The target is a protein from Blastomonas marina annotated as S-adenosyl-L-homocysteine hydrolase, and the chain used here may be a single domain of it. Its site is a helical surface where nonpolar side chains lie among polar and charged ones, many of them arginines. All structures and binding effects here are computed predictions, so experiments might show something different.

Target sequence: MKYIKGLGLGLAAAGLLSAMPATAQDASHERVRELGIMLMVTSLRCRTTVDDFQQDYRDFSARHIDRLNAASRSMQRELESRHGKRGAKRQLDRLSVQMANTYGQGHPFLDCAQLKRLASDLAQGDNAALIAASRDLLADGRGGSATYARR

Starting design, a 92-residue minibinder: MNFLGVDEKEVEKSRKKFIEILKKYGSIEEVLKEAEKLEKKEKNPILRKIIKRLIRIIKEYEDKFKNKKLFIIIVLFLFQLMLQNAYLLDDD

The two are predicted to dock like this:
């Protein structure tokens, strides 16, 4: 909850975020896309457990579809500027396979019950909650798991 | 839900056929051979593009598909991702 509240306050300070370098904004889109992929892949992995959360993932996806699609389009445009159209497509495929291999084997610090709670919370959350999760709860994240650690 | 005008029943039918191939055949070479047959039979152009791109990804990243359970998860994920981001298929 702390990082979700902080991001809500961060939305009020959106003018300060607009002063950030363009690369920091691009990293935000990359992390949002990875968050969507992480939840999709882990929902498939957890589907055979008591903590099956495919419905929570669908609700999450439906709530945030515009932001998720915008992140994917932003990544595509960025990769096209560096690799051309065909190269961008290959890079997106490469990144998607890499992420699916990582999260398909298990999330490094969140189990299926924690992921279910996360997906359910984000399905009810705003864009600030989405961005906070993308910063804290991916494979390279730190400390954010305390919110979901106990259940 | 119908993505880009593709009927959800048609999507599920195509996805199920691909998953059956993945479960039935033990080698990547056999899976690719059968997936190519499925691609040629698929009448819906969006679903055919998805199958074609899946075949290319499986060929290119063969070393990532050593575990059958993980392989199925990755293919299900890629199928769903392409449906959600079908605009990416237009750059073939």
């Amino acid at each position: 909850m702390k990082y979700i509240k902080g991001l809500g306050l961060g939305l009020a300070a959106a003018g300060l975020l607009s002063a950030m370098p363009a690369t920091a904004q691009d990293a935000s889109h990359e992390r949002v896309r990875e968050l969507g992929i992480m939840l999709m892949v882990t929902s498939l992995r957890c589907r055979t457990t008591v903590d099956d959360f495919q419905q929570d993932y669908r609700d999450f996806s439906a709530r945030h579809i515009d932001r998720l699609n915008a992140a994917s389009r932003s990544m595509q445009r960025e990769l096209e500027s560096r690799h051309g159209k065909r190269g961008a497509k290959r890079q997106l495929d490469r990144l998607s396979v890499q992420m699916a291999n990582t999260y398909g084997q298990g999330h490094p610090f969140l189990d299926c019950a924690q992921l279910k709670r996360l997906a359910s919370d984000l399905a009810q959350g705003d864009n600030a909650a989405l961005i906070a999760a993308s910063r804290d709860l991916l494979a390279d994240g730190r400390g954010g798991s305390a919110t979901y650690a106990r259940r | 839900m119908n993505f880009l005008g593709v009927d959800e029943k048609e999507v599920e039918k195509s996805r199920k056929k691909f998953i059956e191939i993945l479960k039935k055949y033990g080698s990547i070479e056999e899976v690719l051979k059968e997936a190519e047959k499925l691609e040629k039979k698929e009448k819906n152009p969006i679903l055919r593009k998805i199958i074609k791109r899946l075949i290319r990804i499986i060929k290119e990243y063969e070393d990532k598909f050593k575990n059958k359970k993980l392989f199925i998860i990755i293919v299900l994920f890629l199928f769903q991702l392409m449906l959600q981001n079908a605009y990416l298929l237009d750059d073939d």

The binder's fourth helix supplies most of the starting interface, with Phe77 lying against target Ile37, Met40, Val41, Ser96 and Ala100. On its third helix, Arg53 and Arg56 form salt bridges with target Asp93, while the loop near its C-terminus reaches target Ser72, Arg73 and Leu92. Every swap is made in the binder, and each mutant is built from and compared with the current lead, initially the starting design.

Ile72Leu, on the fourth helix, is predicted not to move binding. The isoleucine only grazes target Arg47, and the leucine has no lasting contact, so reshaping this peripheral side chain seems to matter little. The swap is not kept.

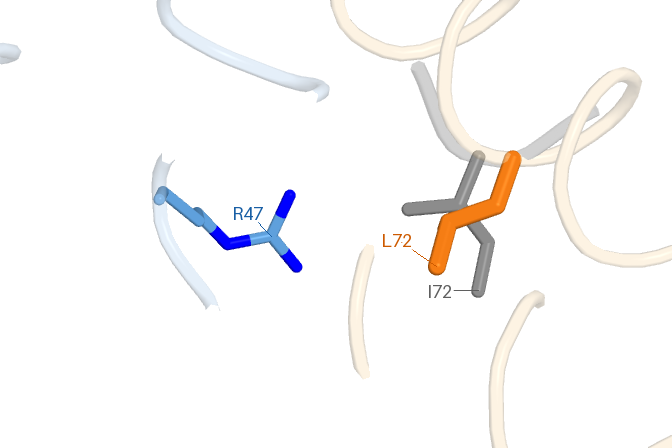
Ile72Leu near target Arg47, with the old side chain in gray, the new one in orange and the target in blue. Each close-up shows one of several predicted models, with close polar atoms joined by dashes; the discussion ignores those that don't recur across predictions.

Introduced into the third helix, Lys64Ile is a neutral change for predicted binding. The lysine skims target Asn101, whereas the isoleucine rests against both Val97 and Asn101, and binder Leu78 also meets target Val97. The added nonpolar contact brings no clear benefit, and the current lead stands.

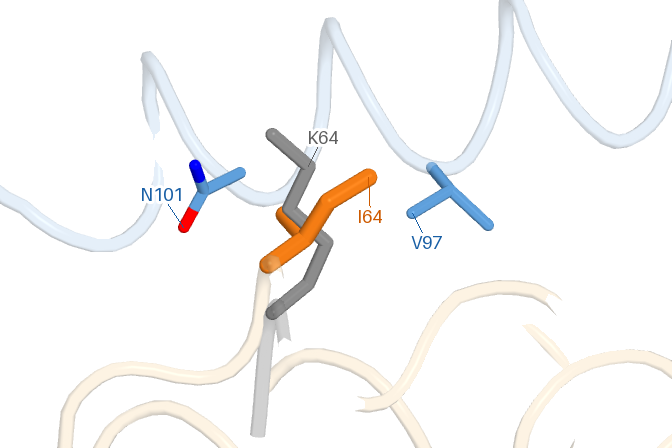
Lys64Ile with target Val97 and Asn101.

Following Asp92Trp, at the binder's C-terminus, modelled binding is essentially unaltered. The aspartate has a faint contact with target Lys89, and the tryptophan finds no steady partner. A large aromatic ring probably adds little without a surface to settle on.

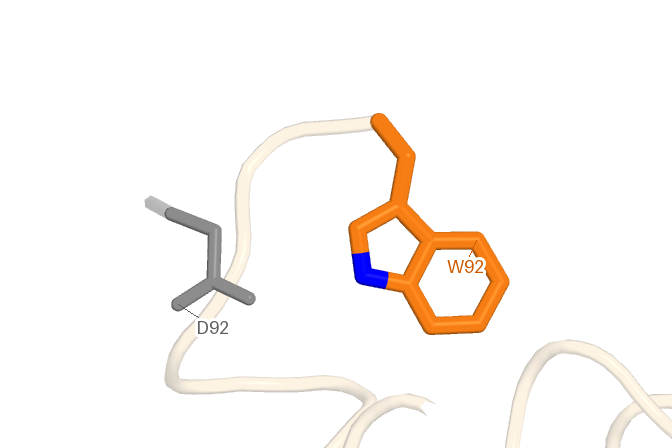
Asp92Trp, with no target residue near enough to be drawn.

The effect of Tyr61Val, Leu70Tyr and Asp91Lys on predicted binding, judged against the current lead, is a large reduction. On the third helix, Tyr61 covers target Arg94 and Val97, but the shorter valine hardly reaches Val97. On the fourth, Tyr70 keeps the leucine's contacts with target Gly104 and Gln105 and hydrogen-bonds to Asn101, which binder Ile74 no longer touches. In the tail, Lys91 gives up a marginal contact with target Lys89.

Binder Leu78 and Leu81 gain contacts with target Val97 and Met40, respectively, without rescuing the mutant. Losing the ring at 61 or crowding at 70 could be responsible, but neither swap is tested alone.

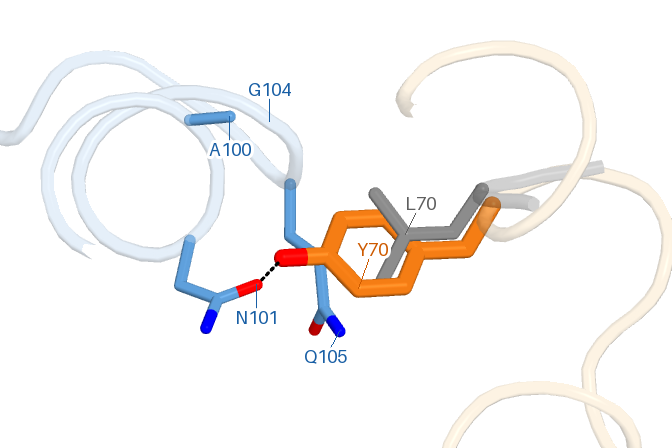
Leu70Tyr with target Ala100, Asn101, Gly104 and Gln105.

The combination of Arg56Asp, Gln80Val and Leu81Tyr is worth a look, because it is predicted to impair binding. Binder Arg56 pairs with target Asp93, despite lying near the like charge of Arg90, and the aspartate holds neither. On the fourth helix, Val80 retains contact with target Met40, while Tyr81 turns a glancing contact with target Ser96 into a hydrogen bond. The lost salt bridge is a plausible cause, though the other swaps may contribute.

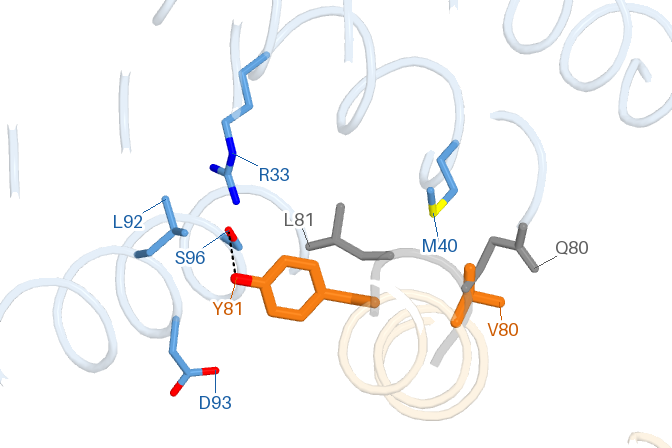
Leu81Tyr and Gln80Val with target Arg33, Met40, Leu92, Asp93 and Ser96.

Introduced into the fourth helix, Leu76Glu is an improvement for predicted binding. The leucine lies against target Leu44, and the glutamate preserves that contact while adding a salt bridge to target Arg47. Binder Gln84 also settles against target Ile65. Glutamate appears to suit this boundary because its methylene groups can meet a nonpolar neighbour while its carboxylate reaches a positive charge. This mutant becomes the current lead.

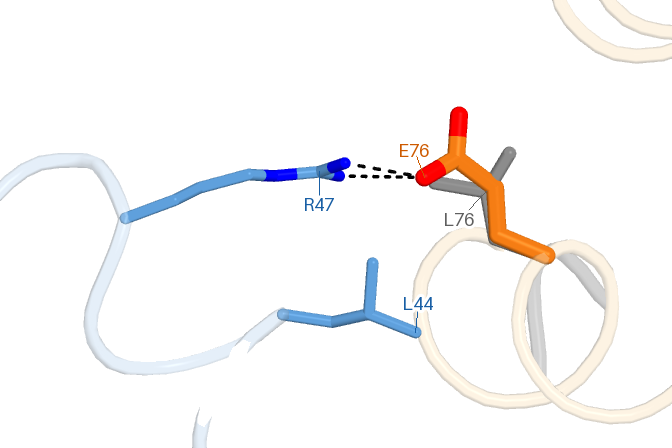
Leu76Glu with target Leu44 and Arg47.

Following Ile73Leu, computed binding stays about the same. On the fourth helix, the isoleucine touches target Arg45, and the leucine extends this to Leu44 and Gly104. Farther away, binder Tyr87 trades target Ser72 and Gln76 for Asn69, including a hydrogen bond to its backbone. These gains and losses may offset each other, and the current lead is unchanged.

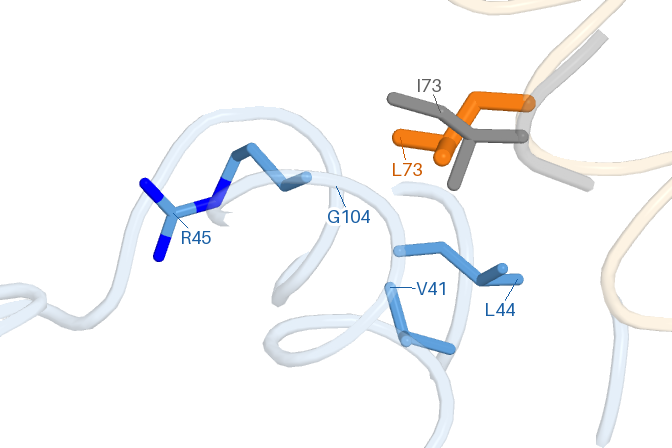
Ile73Leu with target Val41, Leu44, Arg45 and Gly104.

The predicted effect of Ile74Val, judged against the current lead, is neutral. Either side chain sits against target Ala100 and Asn101 from the fourth helix, suggesting that isoleucine's extra carbon is dispensable. Binder Asn85 loses its hydrogen bond to target Ser72, and binder Tyr87 leaves target Ser72 and Gln76, with no evident cost.

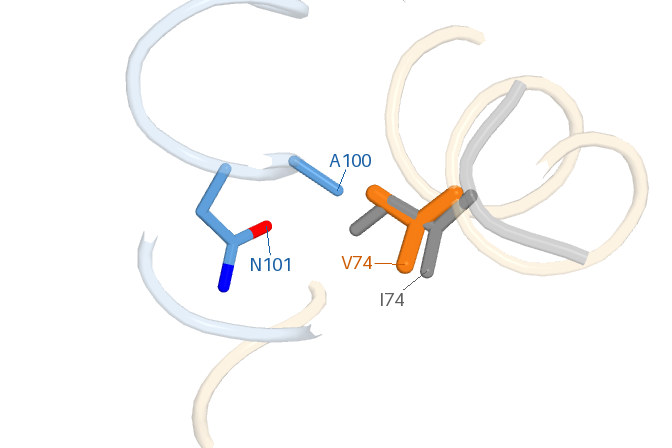
Ile74Val with target Ala100 and Asn101.

Lys64Ile, Phe77Leu and Tyr87Met deserve a look together, because they sharply impair modelled binding. Binder Ile64 makes firmer contact with target Val97. Leu77 stays on the phenylalanine's nonpolar patch but no longer reaches target Ser96. In the loop, Met87 loses the tyrosine's contacts with target Ser72, Arg73 and Gln76, including a hydrogen bond to the Arg73 backbone, and binder Gln84 parts from target Ile65. Since Lys64Ile alone is neutral in the starting design, suspicion falls on the other two swaps, whose effects cannot be separated here.

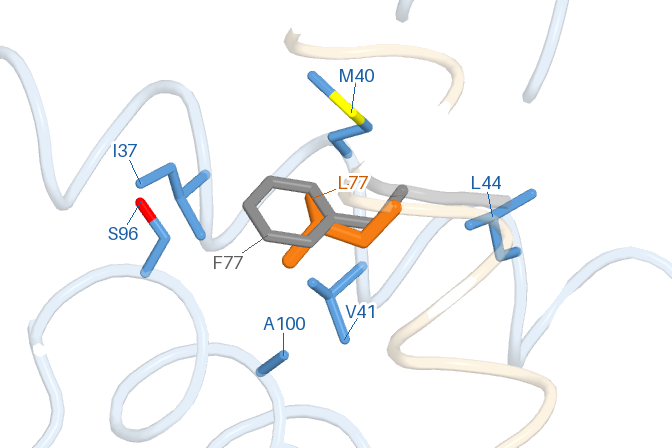
Phe77Leu with target Ile37, Met40, Val41, Leu44, Ser96 and Ala100.

Introduced together, Tyr61Phe, Lys64Met and Ile73Leu are an improvement for predicted binding. Without its hydroxyl, the ring at 61 shifts from target Arg94 and Val97 to Arg90, Asp93 and Arg94. Where Lys64 only brushes the surface, Met64 lies along target Arg94, Val97 and Gln98 and makes a backbone hydrogen bond to Asn101. Leu73 again spans target Leu44, Arg45 and Gly104, while binder Glu76 loses contact with target Leu44.

A flexible, uncharged methionine may fit well over the valine and the hydrocarbon stems of its polar neighbours. The neutral result for Ile73Leu alone points toward the third-helix pair or a joint effect. All three swaps join Leu76Glu in the current lead.

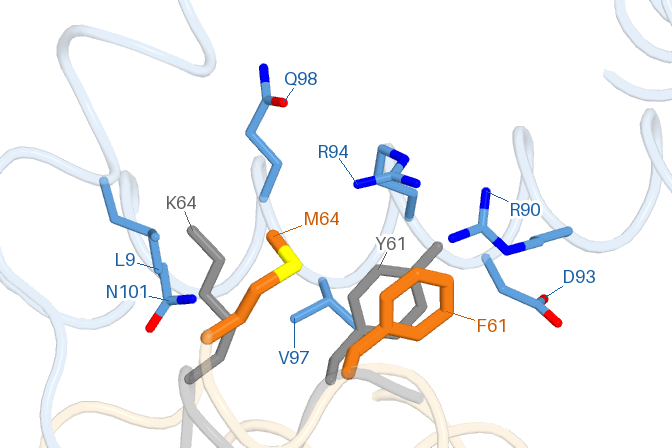
Tyr61Phe and Lys64Met with target residues including Arg90, Asp93, Arg94, Val97, Gln98 and Asn101.

Following Arg48Lys, binding is expected to remain much as it is. This third-helix position has no steady contact with the target before or after, and the swap conserves its positive charge.

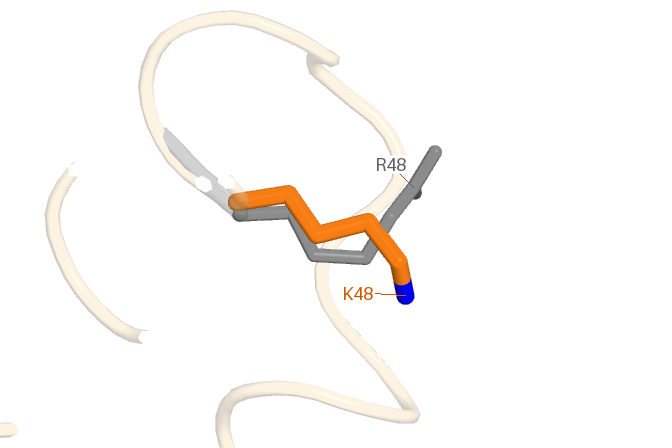
Arg48Lys, with no target residue within drawing range.

Judged against the current lead, the computed effect of Lys66Pro, Asp90Lys and Asp91Gly is neutral. All three lie in binder loops. Lys66 skims target Asn101 and Gln105, and the proline skims only Asn101. Position 90 keeps its backbone hydrogen bond to target Lys89, Gly91 gains one, and binder Glu76 regains target Leu44. Backbone bonding need not depend on the side chain, which may explain why the charge reversal is tolerated.

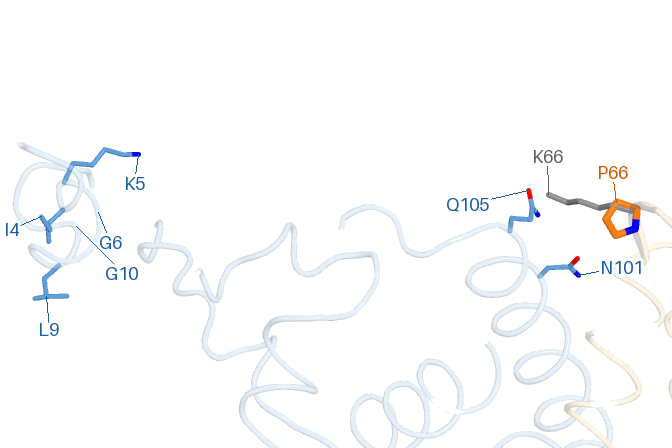
Lys66Pro with target Asn101, Gln105 and N-terminal residues including Lys5 and Leu9.

The set Ile74Val, Phe77Ala and Gln80Asn is worth a look, because it scarcely moves predicted binding. Val74 still meets target Ala100 and Asn101, and Asn80 still meets target Met40, but Ala77 retains only target Val41 from the ring's broad footprint. Binder Glu76, Leu78 and Leu81 pick up target Leu44, Ser96 and Ile37, respectively, so neighbours may compensate for the missing ring. The swaps are not carried forward.

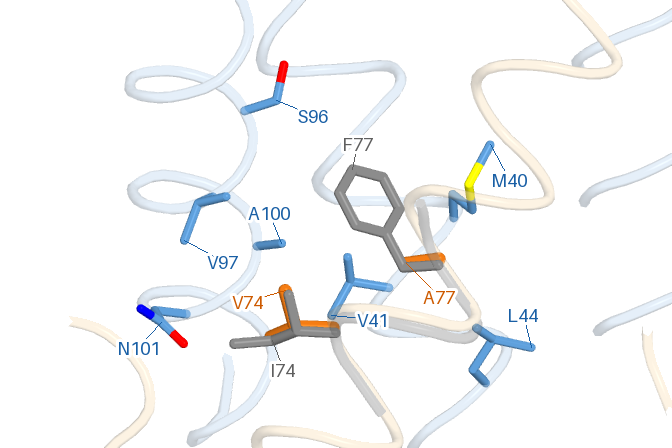
Phe77Ala and Ile74Val with target Met40, Val41, Leu44, Ser96, Val97, Ala100 and Asn101.

Introduced into the current lead, Ile51Val, Ile74Val and Gln80Asn amount to a neutral change in modelled binding. Position 51, on the third helix, stays clear of the target, and Val74 preserves the isoleucine's contacts. The shorter amide at 80 only grazes target Met40 and Leu44, while binder Glu76 recovers contact with that leucine. Close contact between position 80 and target Met40 therefore seems optional.

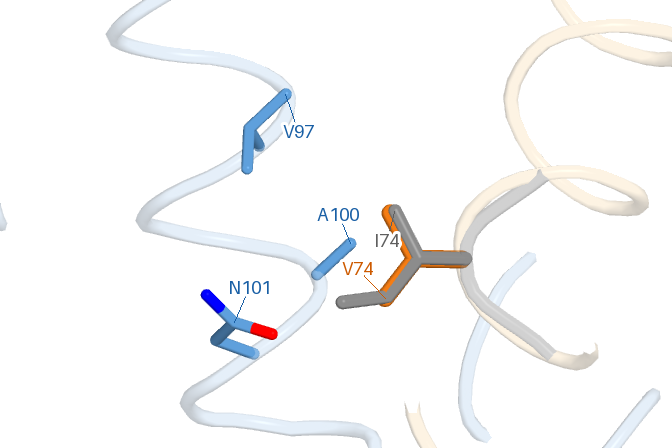
Ile74Val with target Val97, Ala100 and Asn101.

Following Phe61Asn, Ile74Val and Tyr87Glu, predicted binding is about unchanged. Asn61 gives up target Arg90 and Asp93 but hydrogen-bonds to Arg94, and Val74 adds target Val97. Glu87 leaves target Gln76 and forms a salt bridge with Arg73. Further bridges link binder Asp63 to target Arg94 and binder Asp92 to target Lys89. Polar pairing with these basic residues may make up for the lost aromatic contacts, but the current lead stays.

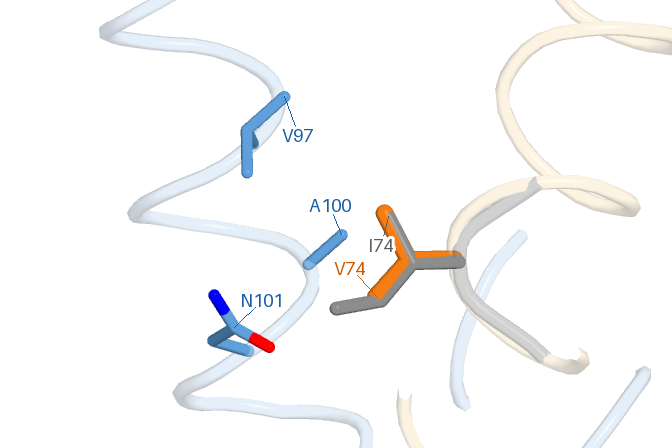
Ile74Val beside target Val97, Ala100 and Asn101.

The effect of Tyr25Phe, Phe77Leu and Gln84Arg on computed binding is a large reduction from the current lead. Loop position 25 has no steady target contact with either ring, and Leu77 again loses target Ser96. On the fourth helix, Gln84 hydrogen-bonds to target Tyr57 and rests against Ile65, whereas the arginine only brushes target Ser61, Ile65 and Asn69.

The binder shifts on the target. Its Leu81 gains target Ile37, but its Phe61, Gln80 and Tyr87 lose target Arg90, Met40 and Arg73, respectively. A long, positive side chain may fit poorly at 84, although Phe77Leu is also a suspect, having appeared in an earlier large loss.

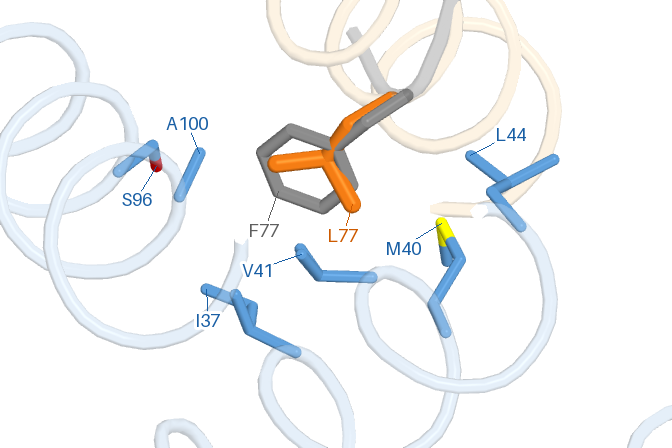
Phe77Leu among target Ile37, Met40, Val41, Leu44, Ser96 and Ala100.

Phe77Ala on its own merits a look, because it is predicted to leave binding about where it is. Of the ring's partners, the alanine keeps only target Met40. Binder Glu76 and Leu78 gain target Leu44 and Ser96, binder Gln84 hydrogen-bonds to target Ser61, and binder Leu70 loses target Asn101. Lost bulk at 77 thus cannot by itself explain the leucine mutants. Either leucine's branched shape fits badly or the accompanying swaps do the damage, and the contacts do not settle which.

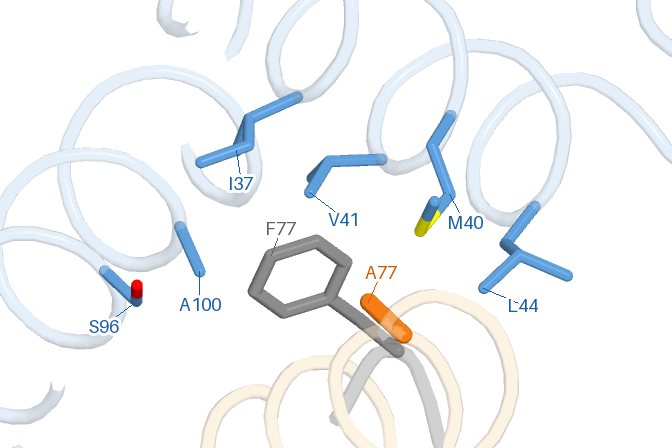
Phe77Ala with target Ile37, Met40, Val41, Leu44, Ser96 and Ala100.

Introduced alone into the current lead, Ile74Val is again neutral for predicted binding. The valine keeps target Ala100 and Asn101 and adds Val97, while binder Glu76 returns to target Leu44. Either branched nonpolar residue appears adequate, and the isoleucine stays.

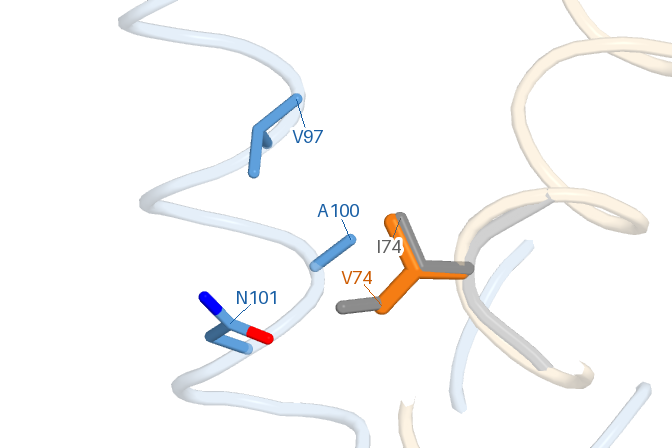
Ile74Val alongside target Val97, Ala100 and Asn101.

The best design overall carries Tyr61Phe, Lys64Met, Ile73Leu and Leu76Glu. It is predicted to bind better than the starting design, and its interface is modelled with confidence.

Final sequence: MNFLGVDEKEVEKSRKKFIEILKKYGSIEEVLKEAEKLEKKEKNPILRKIIKRLIRIIKEFEDMFKNKKLFILIVEFLFQLMLQNAYLLDDD

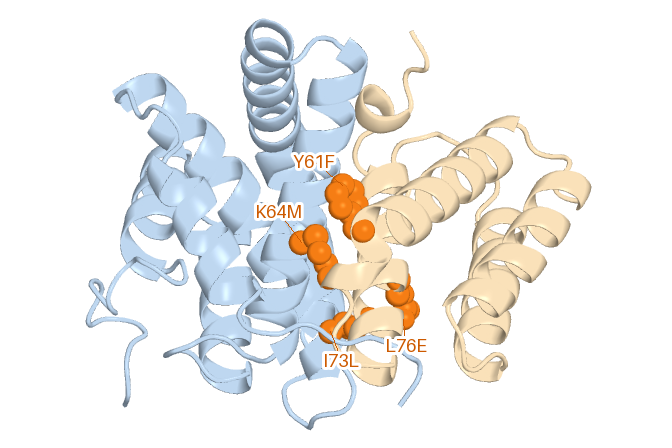
The whole final complex, with the target in pale blue, the binder in pale orange and the side chains that differ from the start as orange spheres.

For this target, the predictions favor a largely nonpolar helix across target Met40, Val41, Leu44 and Ala100, with charged partners at its edges. The clearest single gain is glutamate at binder position 76, facing target Arg47. They also favor phenylalanine at binder 61 and methionine at 64, along the target stretch from Arg90 to Asn101, as a set with leucine at 73. Binder position 74 accepts isoleucine or valine, and 77 accepts phenylalanine or alanine despite the ring's many contacts. Asparagine at 61 and glutamate at 87 are tolerated together, in a mutant where both pair with target arginines.

The predictions also support keeping binder Arg53 and Arg56 near target Asp93, leucine at binder 70 and glutamine at 84. Swaps to treat warily are Phe77Leu, Gln84Arg, Tyr87Met, Tyr61Val, Leu70Tyr and Arg56Asp, along with Gln80Val and Leu81Tyr, though each is implicated only in combination. The swaps tried in the binder's tail or away from the interface show no predicted benefit, and extra contact alone is no assurance of a better design.